Q: The target is small ribosomal subunit protein bS18 from Mesomycoplasma hyopneumoniae: MNKKYAKKFKKKPCQFCEAKLFYIDYKDIEVLQRFINTFGKIQPSRITGNCAKHQRKLALAVKRARFVALLPFIGDRIRGNYDKTRV

The starting antibody Fv, with its heavy (HC) and light (LC) chains each numbered sequentially, is: VH: EVQLVQSGAEVKKPGSSVKVSCKASGGSLRYYSVSWVRQAPGQGLEWMGVIIPVGGDTNYAQKFQGRVTITADESTSTAYMELSSLRSEDTAVYYCARRPYVPRGSSVDYWGQGTLVTVSS VL: NFMLTQPHSVSESPGKTVTISCTRSSGSVRLFGVQWYQQRPGSAPTTVIYEDTNRPSGVPDRFSGSIDSSSNSASLTISGLKTEDEADYYCQSLGSGFSYRVFGGGTKLTVL

The predicted pose of the binder on its target:
């Protein structure tokens, strides 16, 4: 694609780039959880808007958090205390 | 259904310590954070610190670093906050608040009833 | 370290709409998110908005939350004001570092 078409497909800024965060700490669980769906999967970069570099760092941080049991593995069912917006 | 029950009101002398408990009804503490927040009379909410009971990691507001210790006992579903070297300006209602952090869309804080700590000479 | 700035007080008539702002001094409000709490006198706070825009069960749909990345701020909007909405309102956001949190100074809402 030429320069003109590339400008027409301008993406949202990566949230981590916008915040000038160069490291994604696996212990920042409540930040990480913002990028995980209800089944425990990391949301794809199309949904998160993260650049490729930060998406890879996010994936690594989540993997580390699962290894130390701070976050569930994908196959775990998460139920209980969360609020359902309908009631 | 989720109920956080805190220990009762306390009257303390300057220089002493206080330890407030916060017991959650039922269930695992896995995938929760527990914060402690205080409110002096007529004032706003002031965050003191947090624990993630899985692993026992804590973080404290700089103002309280060195005076506050937050712990949790997963077997009893109870968190504790201890504040040392008490002064009269530490007179406040102390709240615990539990926040689930998984899954996404679940992060509603549930607050305890509050514990009045009065520091007087 | 950062601050969340809220107006000290706001007032409006029943049936009208009020918006309470919460401006973050540094870091990204979009990345770290915002929680909103309502506190009536003598009571513990309760959550009215979580994760920027979501309502807990039992919170009326006249409460809404939003984020404005360009001003690095969040807003709580209460439409169709009722006298029972009179309370103190606090915003809260995460900081960089392990689950660090900061509260705004609070806003007293008066319903005239």
């Amino acid at each position: 694609m030429n320069k003109k078409y590339a400008k027409k497909f301008k993406k949202k800024p990566c949230q981590f780039c916008e915040a000038k965060l160069f490291y994604i700490d696996y212990k920042d669980i409540e930040v990480l959880q913002r990028f995980i769906n209800t089944f425990g999967k990391i949301q794809p970069s199309r949904i998160t808007g993260n650049c490729a570099k930060h998406q890879r760092k996010l994936a690594l941080a989540v993997k580390r958090a699962r290894f130390v049991a701070l976050l569930p593995f994908i196959g775990d069912r998460i139920r209980g205390n969360y609020d359902k917006t309908r009631v | 259904e989720v109920q956080l029950v805190q220990s009762g009101a306390e009257v303390k002398k300057p220089g002493s310590s206080v330890k407030v408990s916060c017991k959650a009804s039922g269930g695992s503490l896995r995938y929760y954070s527990v914060s402690w927040v205080r409110q002096a009379p007529g004032q706003g909410l002031e965050w003191m610190g947090v624990i993630i009971p899985v692993g026992g990691d804590t973080n404290y507001a700089q103002k309280f670093q060195g005076r506050v210790t937050i712990t949790a006992d997963e077997s009893t579903s109870t968190a504790y906050m201890e504040l040392s070297s008490l002064r009269s300006e530490d007179t406040a209602v102390y709240y615990c608040a539990r926040r689930p952090y998984v899954p996404r869309g679940s992060s509603v804080d549930y607050w305890g009833q509050g514990t009045l700590v009065t520091v007087s000479s | 370290n950062f601050m969340l700035t809220q107006p000290h007080s706001v007032s409006e008539s029943p049936g009208k709409t009020v918006t309470i702002s919460c401006t973050r001094s540094s870091g990204s409000v979009r990345l770290f998110g915002v929680q909103w709490y309502q506190q009536r006198p003598g009571s513990a706070p309760t959550t009215v908005i979580y994760e920027d825009t979501n309502r807990p069960s039992g919170v009326p749909d006249r409460f809404s939350g939003s984020i404005d990345s360009s001003s690095n701020s969040a807003s709580l909007t209460i439409s169709g004001l009722k006298t029972e909405d009179e309370a103190d309102y606090y915003c809260q956001s995460l900081g960089s570092g392990f689950s660090y949190r900061v509260f705004g100074g609070g806003t007293k809402l008066t319903v005239l």

A: Every structure and binding outcome discussed here is a computed prediction rather than a measurement.

Q: HC Tyr101 lies against target Ile29, Glu30 and Leu71 and hydrogen-bonds to the Leu70 backbone. What does HC Y101F do?

A: Predicted binding is reduced relative to the start. The pose shifts, with HC Phe101 meeting target Ile29, Gln33 and Leu70, and HC Tyr31 leaving target Leu70, Leu71 and Pro72. The missing hydroxyl probably helps hold the loop in place.

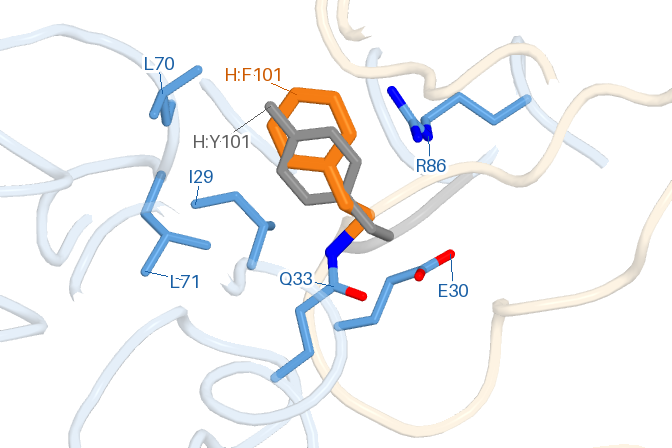
HC Y101F, with the old side chain gray, the new one orange, and target residues including Ile29, Gln33 and Leu70 blue. Each close-up shows one of several predicted models, with close polar atoms joined by dashes; the text goes by what most predictions agree on, which may be fewer bonds.

Q: HC Val102 touches target Pro72 and Ile78. LC Arg30 contacts target Pro13, Gln15 and Arg34 and forms a salt bridge with Glu18. How does HC V102E with LC R30P fare?

A: Predicted binding is essentially unchanged, so the start stays. HC Glu102 pairs with target Arg77, while LC Pro30 loses the Glu18 bridge but keeps the backbone hydrogen bond to Arg34. The gain and loss may offset each other.

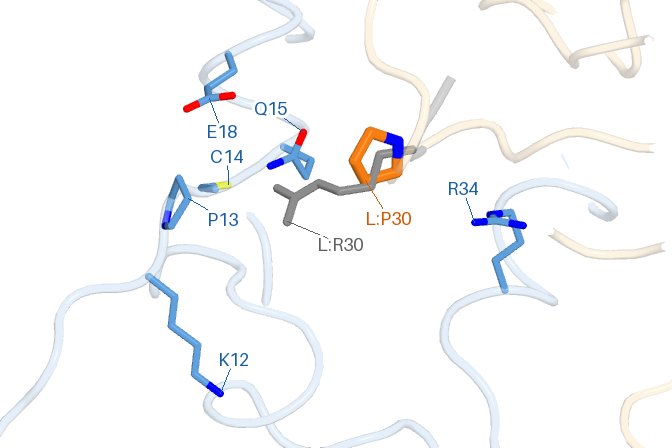
LC R30P beside target Pro13, Gln15, Glu18 and Arg34.

Q: LC Phe98 rests on target Lys27, and its backbone hydrogen-bonds to Asp28. What about LC F98V?

A: This mutant slightly outperforms the start in silico and becomes the best design so far. Valine keeps both interactions, so the ring appears dispensable, though the contacts don't explain the small gain.

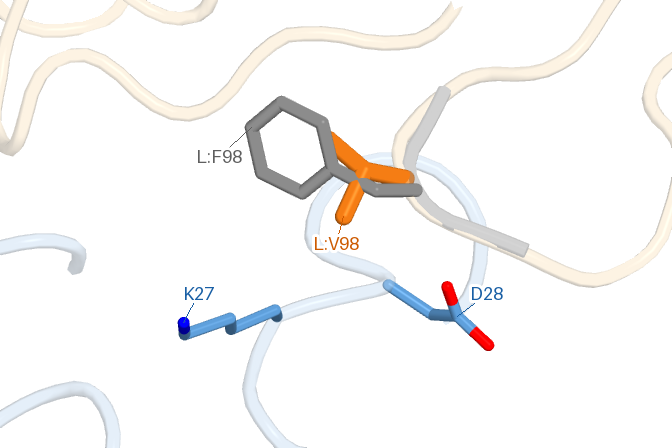
LC F98V beside target Lys27 and Asp28.

Q: HC Asp57 forms a salt bridge with target Lys27, as LC Arg30 does with Glu18. What happens with HC D57Y plus LC R30F?

A: The pair performs about level with the best design so far in silico and is set aside. HC Tyr57 lies against target Lys27 and Leu70, and LC Phe30 against Lys12 and Gln15. Aromatic packing may compensate for the lost charge pairs.

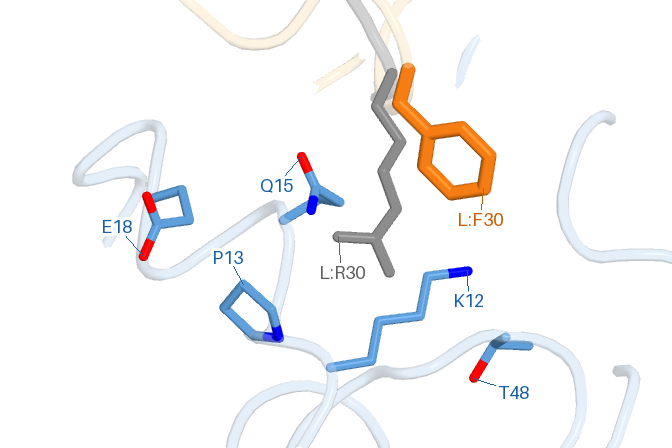
LC R30F near target Lys12, Gln15 and Glu18.

Q: HC Tyr31 covers target Leu70, Leu71, Pro72 and Ile78. How does HC Y31I do?

A: It underperforms in silico. The binder shifts, leaving HC Ile31 against target Tyr82 and breaking other HC contacts with Lys27, Glu30 and Leu70. A broad ring probably spans this nonpolar patch better than a short branched chain.

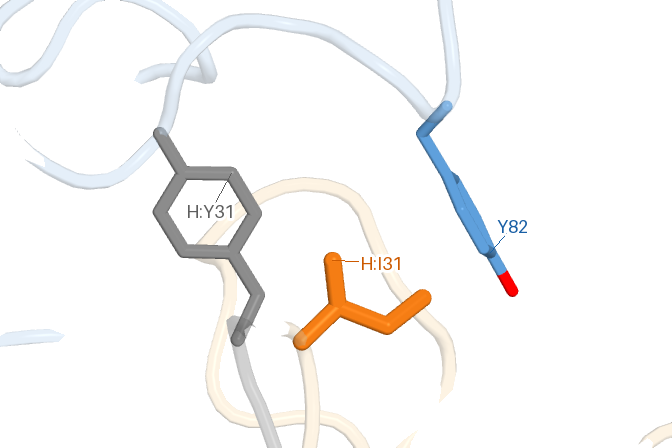
HC Y31I near target Tyr82, with the old binder superimposed on the new pose.

Q: HC Arg104 leans on target Arg34 and hydrogen-bonds to Gln43, while LC Phe32 touches target Leu21 and Val31. What comes of HC R104Y with LC F32E?

A: Predicted binding is reduced. In a shifted pose, HC Tyr104 only grazes target Asn81, and LC Glu32 hardly reaches Val31 and Arg34. Losing arginine's hydrogen bonding or putting a charge on a nonpolar patch could each be responsible; this mutant can't separate them.

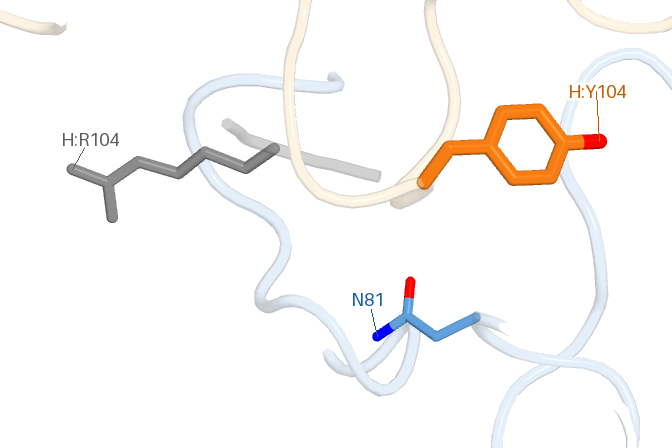
HC R104Y near target Asn81, with the old binder superimposed on the new pose.

Q: HC Pro100 has no consistent contact with the target. What does HC P100Y do?

A: Predicted binding is improved, and the mutation is carried forward. Tyrosine makes no consistent contact either, so the interface offers no direct explanation. Replacing proline may let the third HC binding loop adopt a more suitable shape.

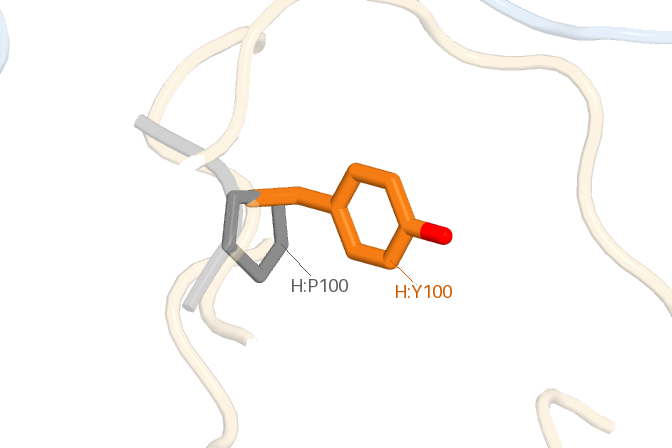
HC P100Y, with no target residue close enough to be drawn.

Q: HC Ser33 hydrogen-bonds to target Glu30. And HC S33T?

A: It outperforms the best design so far in silico and is kept. Threonine only brushes target Ile29 and Glu30 here, so the contacts don't account for the gain. Its extra methyl group might steady the local structure.

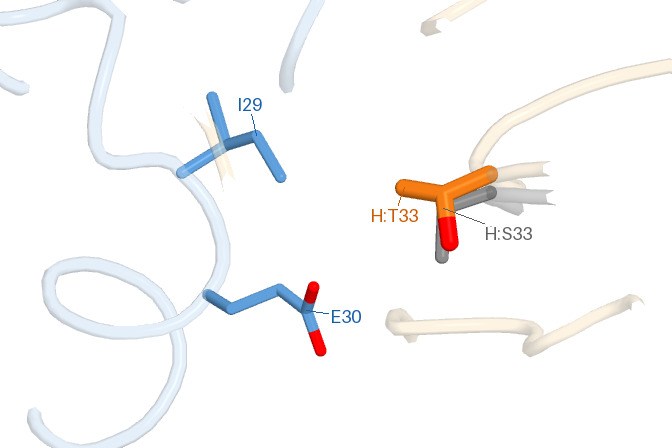
HC S33T beside target Ile29 and Glu30.

Q: HC Pro103 sits against target Thr38 and Ile78, and LC Ser96 skims target Leu21 and Asp28. What about HC P103F with LC S96T?

A: Together they improve predicted binding, and both are carried forward. HC Phe103 spreads across target Ile36, Asn37, Thr38, Ile78 and Tyr82, while LC Thr96 stays peripheral. HC Thr33 also hydrogen-bonds to target Glu30 now. The wider packing is a plausible cause, but neither mutation can be credited alone.

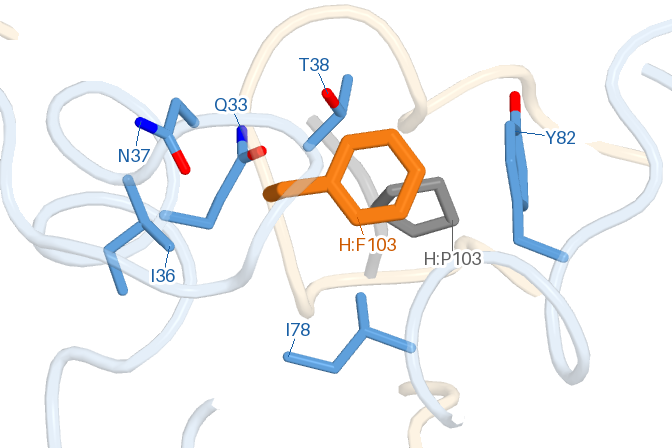
HC P103F among target Ile36, Asn37, Thr38, Ile78 and Tyr82.

Q: HC Ser106 touches target Tyr82, and HC Tyr110 touches target Arg86. How does HC S106L with HC Y110Q compare?

A: Predicted binding is about unchanged, and neither is kept. HC Leu106 still meets target Tyr82, whereas HC Gln110 has no stable partner. The Arg86 contact may matter little, or new contacts elsewhere may cover its loss.

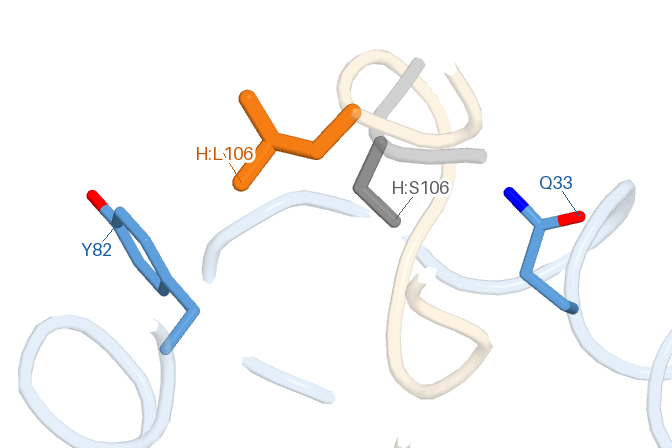
HC S106L near target Gln33 and Tyr82.

Q: HC Ile52 makes only glancing contact with target Lys27, Ile29 and Leu70. What does HC I52F do?

A: The mutant roughly ties in silico, so isoleucine stays. The ring settles against target Ile29, but HC Thr33 loses target Glu30 and HC Tyr31 loses Leu70. Added bulk seems to trade one contact for others.

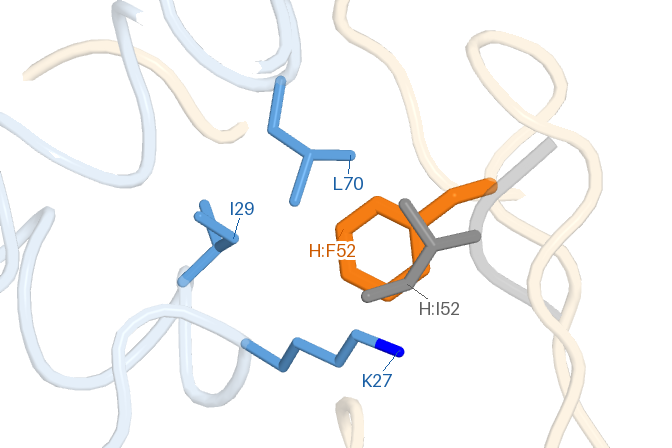
HC I52F near target Lys27, Ile29 and Leu70.

Q: The backbone of LC Gly97 hydrogen-bonds to target Asp28. What follows from LC G97S?

A: Predicted binding hardly moves, and glycine is retained. Serine makes the same bond, which presumably needs no help from a side chain.

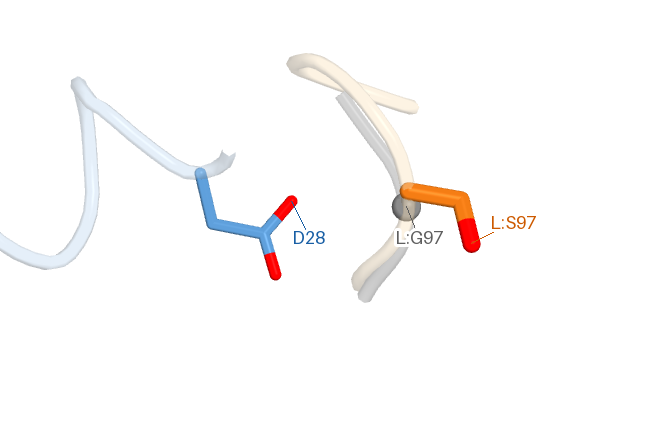
LC G97S beside target Asp28.

Q: HC Phe103 spans target Ile36, Asn37, Thr38, Ile78 and Tyr82. How about HC F103I?

A: It performs comparably in silico, and phenylalanine stays. Isoleucine keeps target Asn37, Thr38 and Tyr82, and its backbone hydrogen-bonds to Gln33. A sizeable hydrophobic side chain seems sufficient here, aromatic or not.

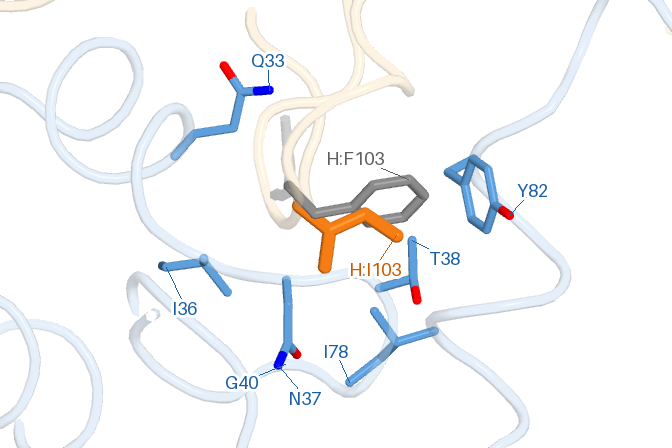
HC F103I among target Gln33, Asn37, Thr38 and Tyr82.

Q: HC Val54 rests against target Leu70. What is the effect of HC V54I?

A: Predicted binding is effectively unchanged, so valine remains. Isoleucine meets the same leucine, suggesting that valine already supplies enough nonpolar surface.

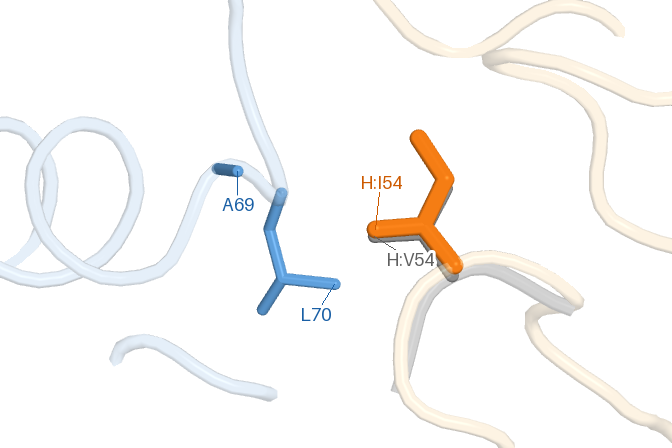
HC V54I beside target Ala69 and Leu70.

Q: HC Tyr101 now contacts target Ile29, Leu70 and Leu71, still bonding to the Leu70 backbone. What does HC Y101Q do?

A: This mutant underperforms the best design so far in silico. Glutamine touches target Ile29 and Glu30 but loses both leucines and the hydrogen bond. Since phenylalanine also falls short, the position probably needs ring and hydroxyl together.

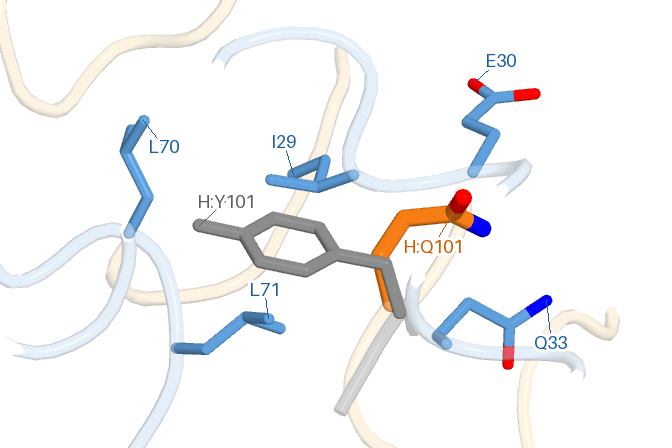
HC Y101Q near target Ile29, Glu30, Leu70 and Leu71.

Q: HC Asp57 still pairs with target Lys27. What about HC D57Y alone?

A: It leaves predicted binding about the same and isn't adopted. As in the earlier double mutant, tyrosine lies along target Lys27 and Leu70, apparently replacing the salt bridge with packing of similar value.

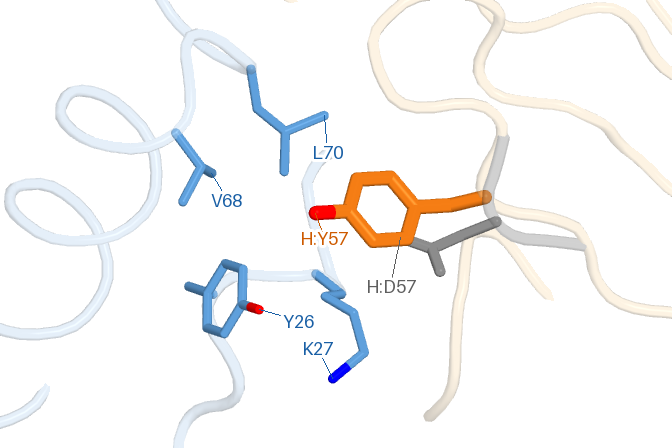
HC D57Y near target Tyr26, Lys27, Val68 and Leu70.

Q: LC Gly33 just grazes target Arg34. How does LC G33Q fare?

A: It comes out about even in silico, so glycine stays. Glutamine hydrogen-bonds to target Gln33 and the Glu30 backbone and leans on Arg34. However, HC Thr33 loses its bond to target Glu30, and HC Arg104 its bond to the Arg34 backbone, which may cancel the gains.

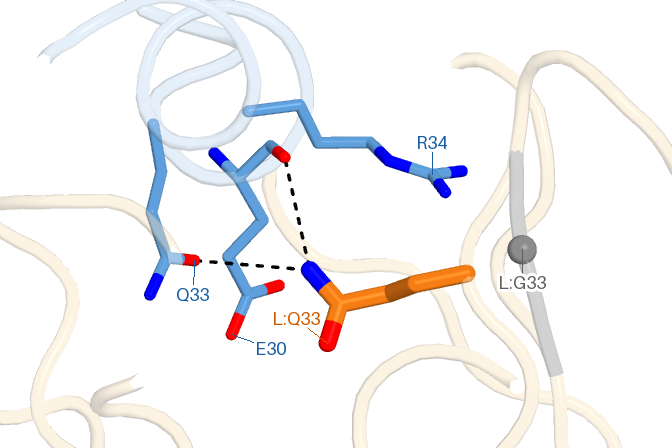
LC G33Q beside target Glu30, Gln33 and Arg34.

Q: LC Leu31 nestles among target Phe16, Ala19 and Phe35, with a backbone hydrogen bond to Arg34. What happens with LC L31E?

A: Predicted binding is greatly reduced. No reliable binding arrangement emerges, so new contacts can't be assigned. The likely cause is the cost of stripping water from a carboxylate to place it among nonpolar side chains.

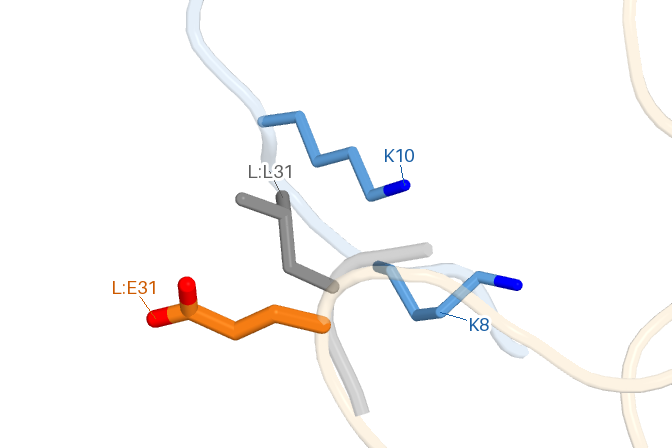
LC L31E with target Lys8 and Lys10, the old binder superimposed on the new pose.

Q: Which design is best overall?

A: The one carrying HC S33T, P100Y and P103F with LC S96T and F98V. It far outperforms the start in silico, and its interface is confidently predicted. Its sequence is: VH: EVQLVQSGAEVKKPGSSVKVSCKASGGSLRYYTVSWVRQAPGQGLEWMGVIIPVGGDTNYAQKFQGRVTITADESTSTAYMELSSLRSEDTAVYYCARRYYVFRGSSVDYWGQGTLVTVSS VL: NFMLTQPHSVSESPGKTVTISCTRSSGSVRLFGVQWYQQRPGSAPTTVIYEDTNRPSGVPDRFSGSIDSSSNSASLTISGLKTEDEADYYCQSLGTGVSYRVFGGGTKLTVL

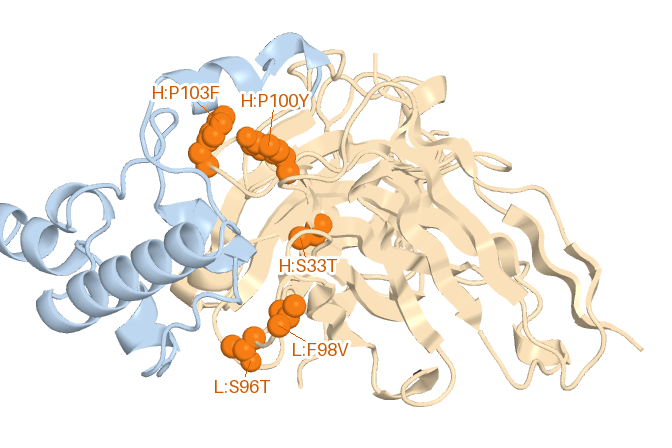
The whole final complex, with the target pale blue, the binder pale orange, and side chains that differ from the start as orange spheres.

Q: What does this target want from a binder?

A: The predictions favor covering its nonpolar patches. That means leucine at LC 31 against target Phe16, Ala19 and Phe35, and tyrosines at HC 31 and 101 around target Leu70 and Leu71, with HC Tyr101 bonding to the backbone. A large hydrophobic residue suits HC 103, near target Thr38 and Tyr82. They also favor threonine at HC 33, tyrosine at HC 100, which touches target Tyr82 in the final model, and, slightly, valine at LC 98.

Among the modelled polar contacts, target Glu30 pairs with HC Arg99 and LC Arg101, and target Arg34 with LC Asp52, though no mutant tests these binder residues. The salt bridges from HC Asp57 and LC Arg30 appear replaceable, and extra bulk at HC 52 or 54 or LC 33 or 97 brings no predicted benefit.

The predictions argue against isoleucine at HC 31, phenylalanine or glutamine at HC 101, HC R104Y combined with LC F32E and, above all, a negative charge at LC 31.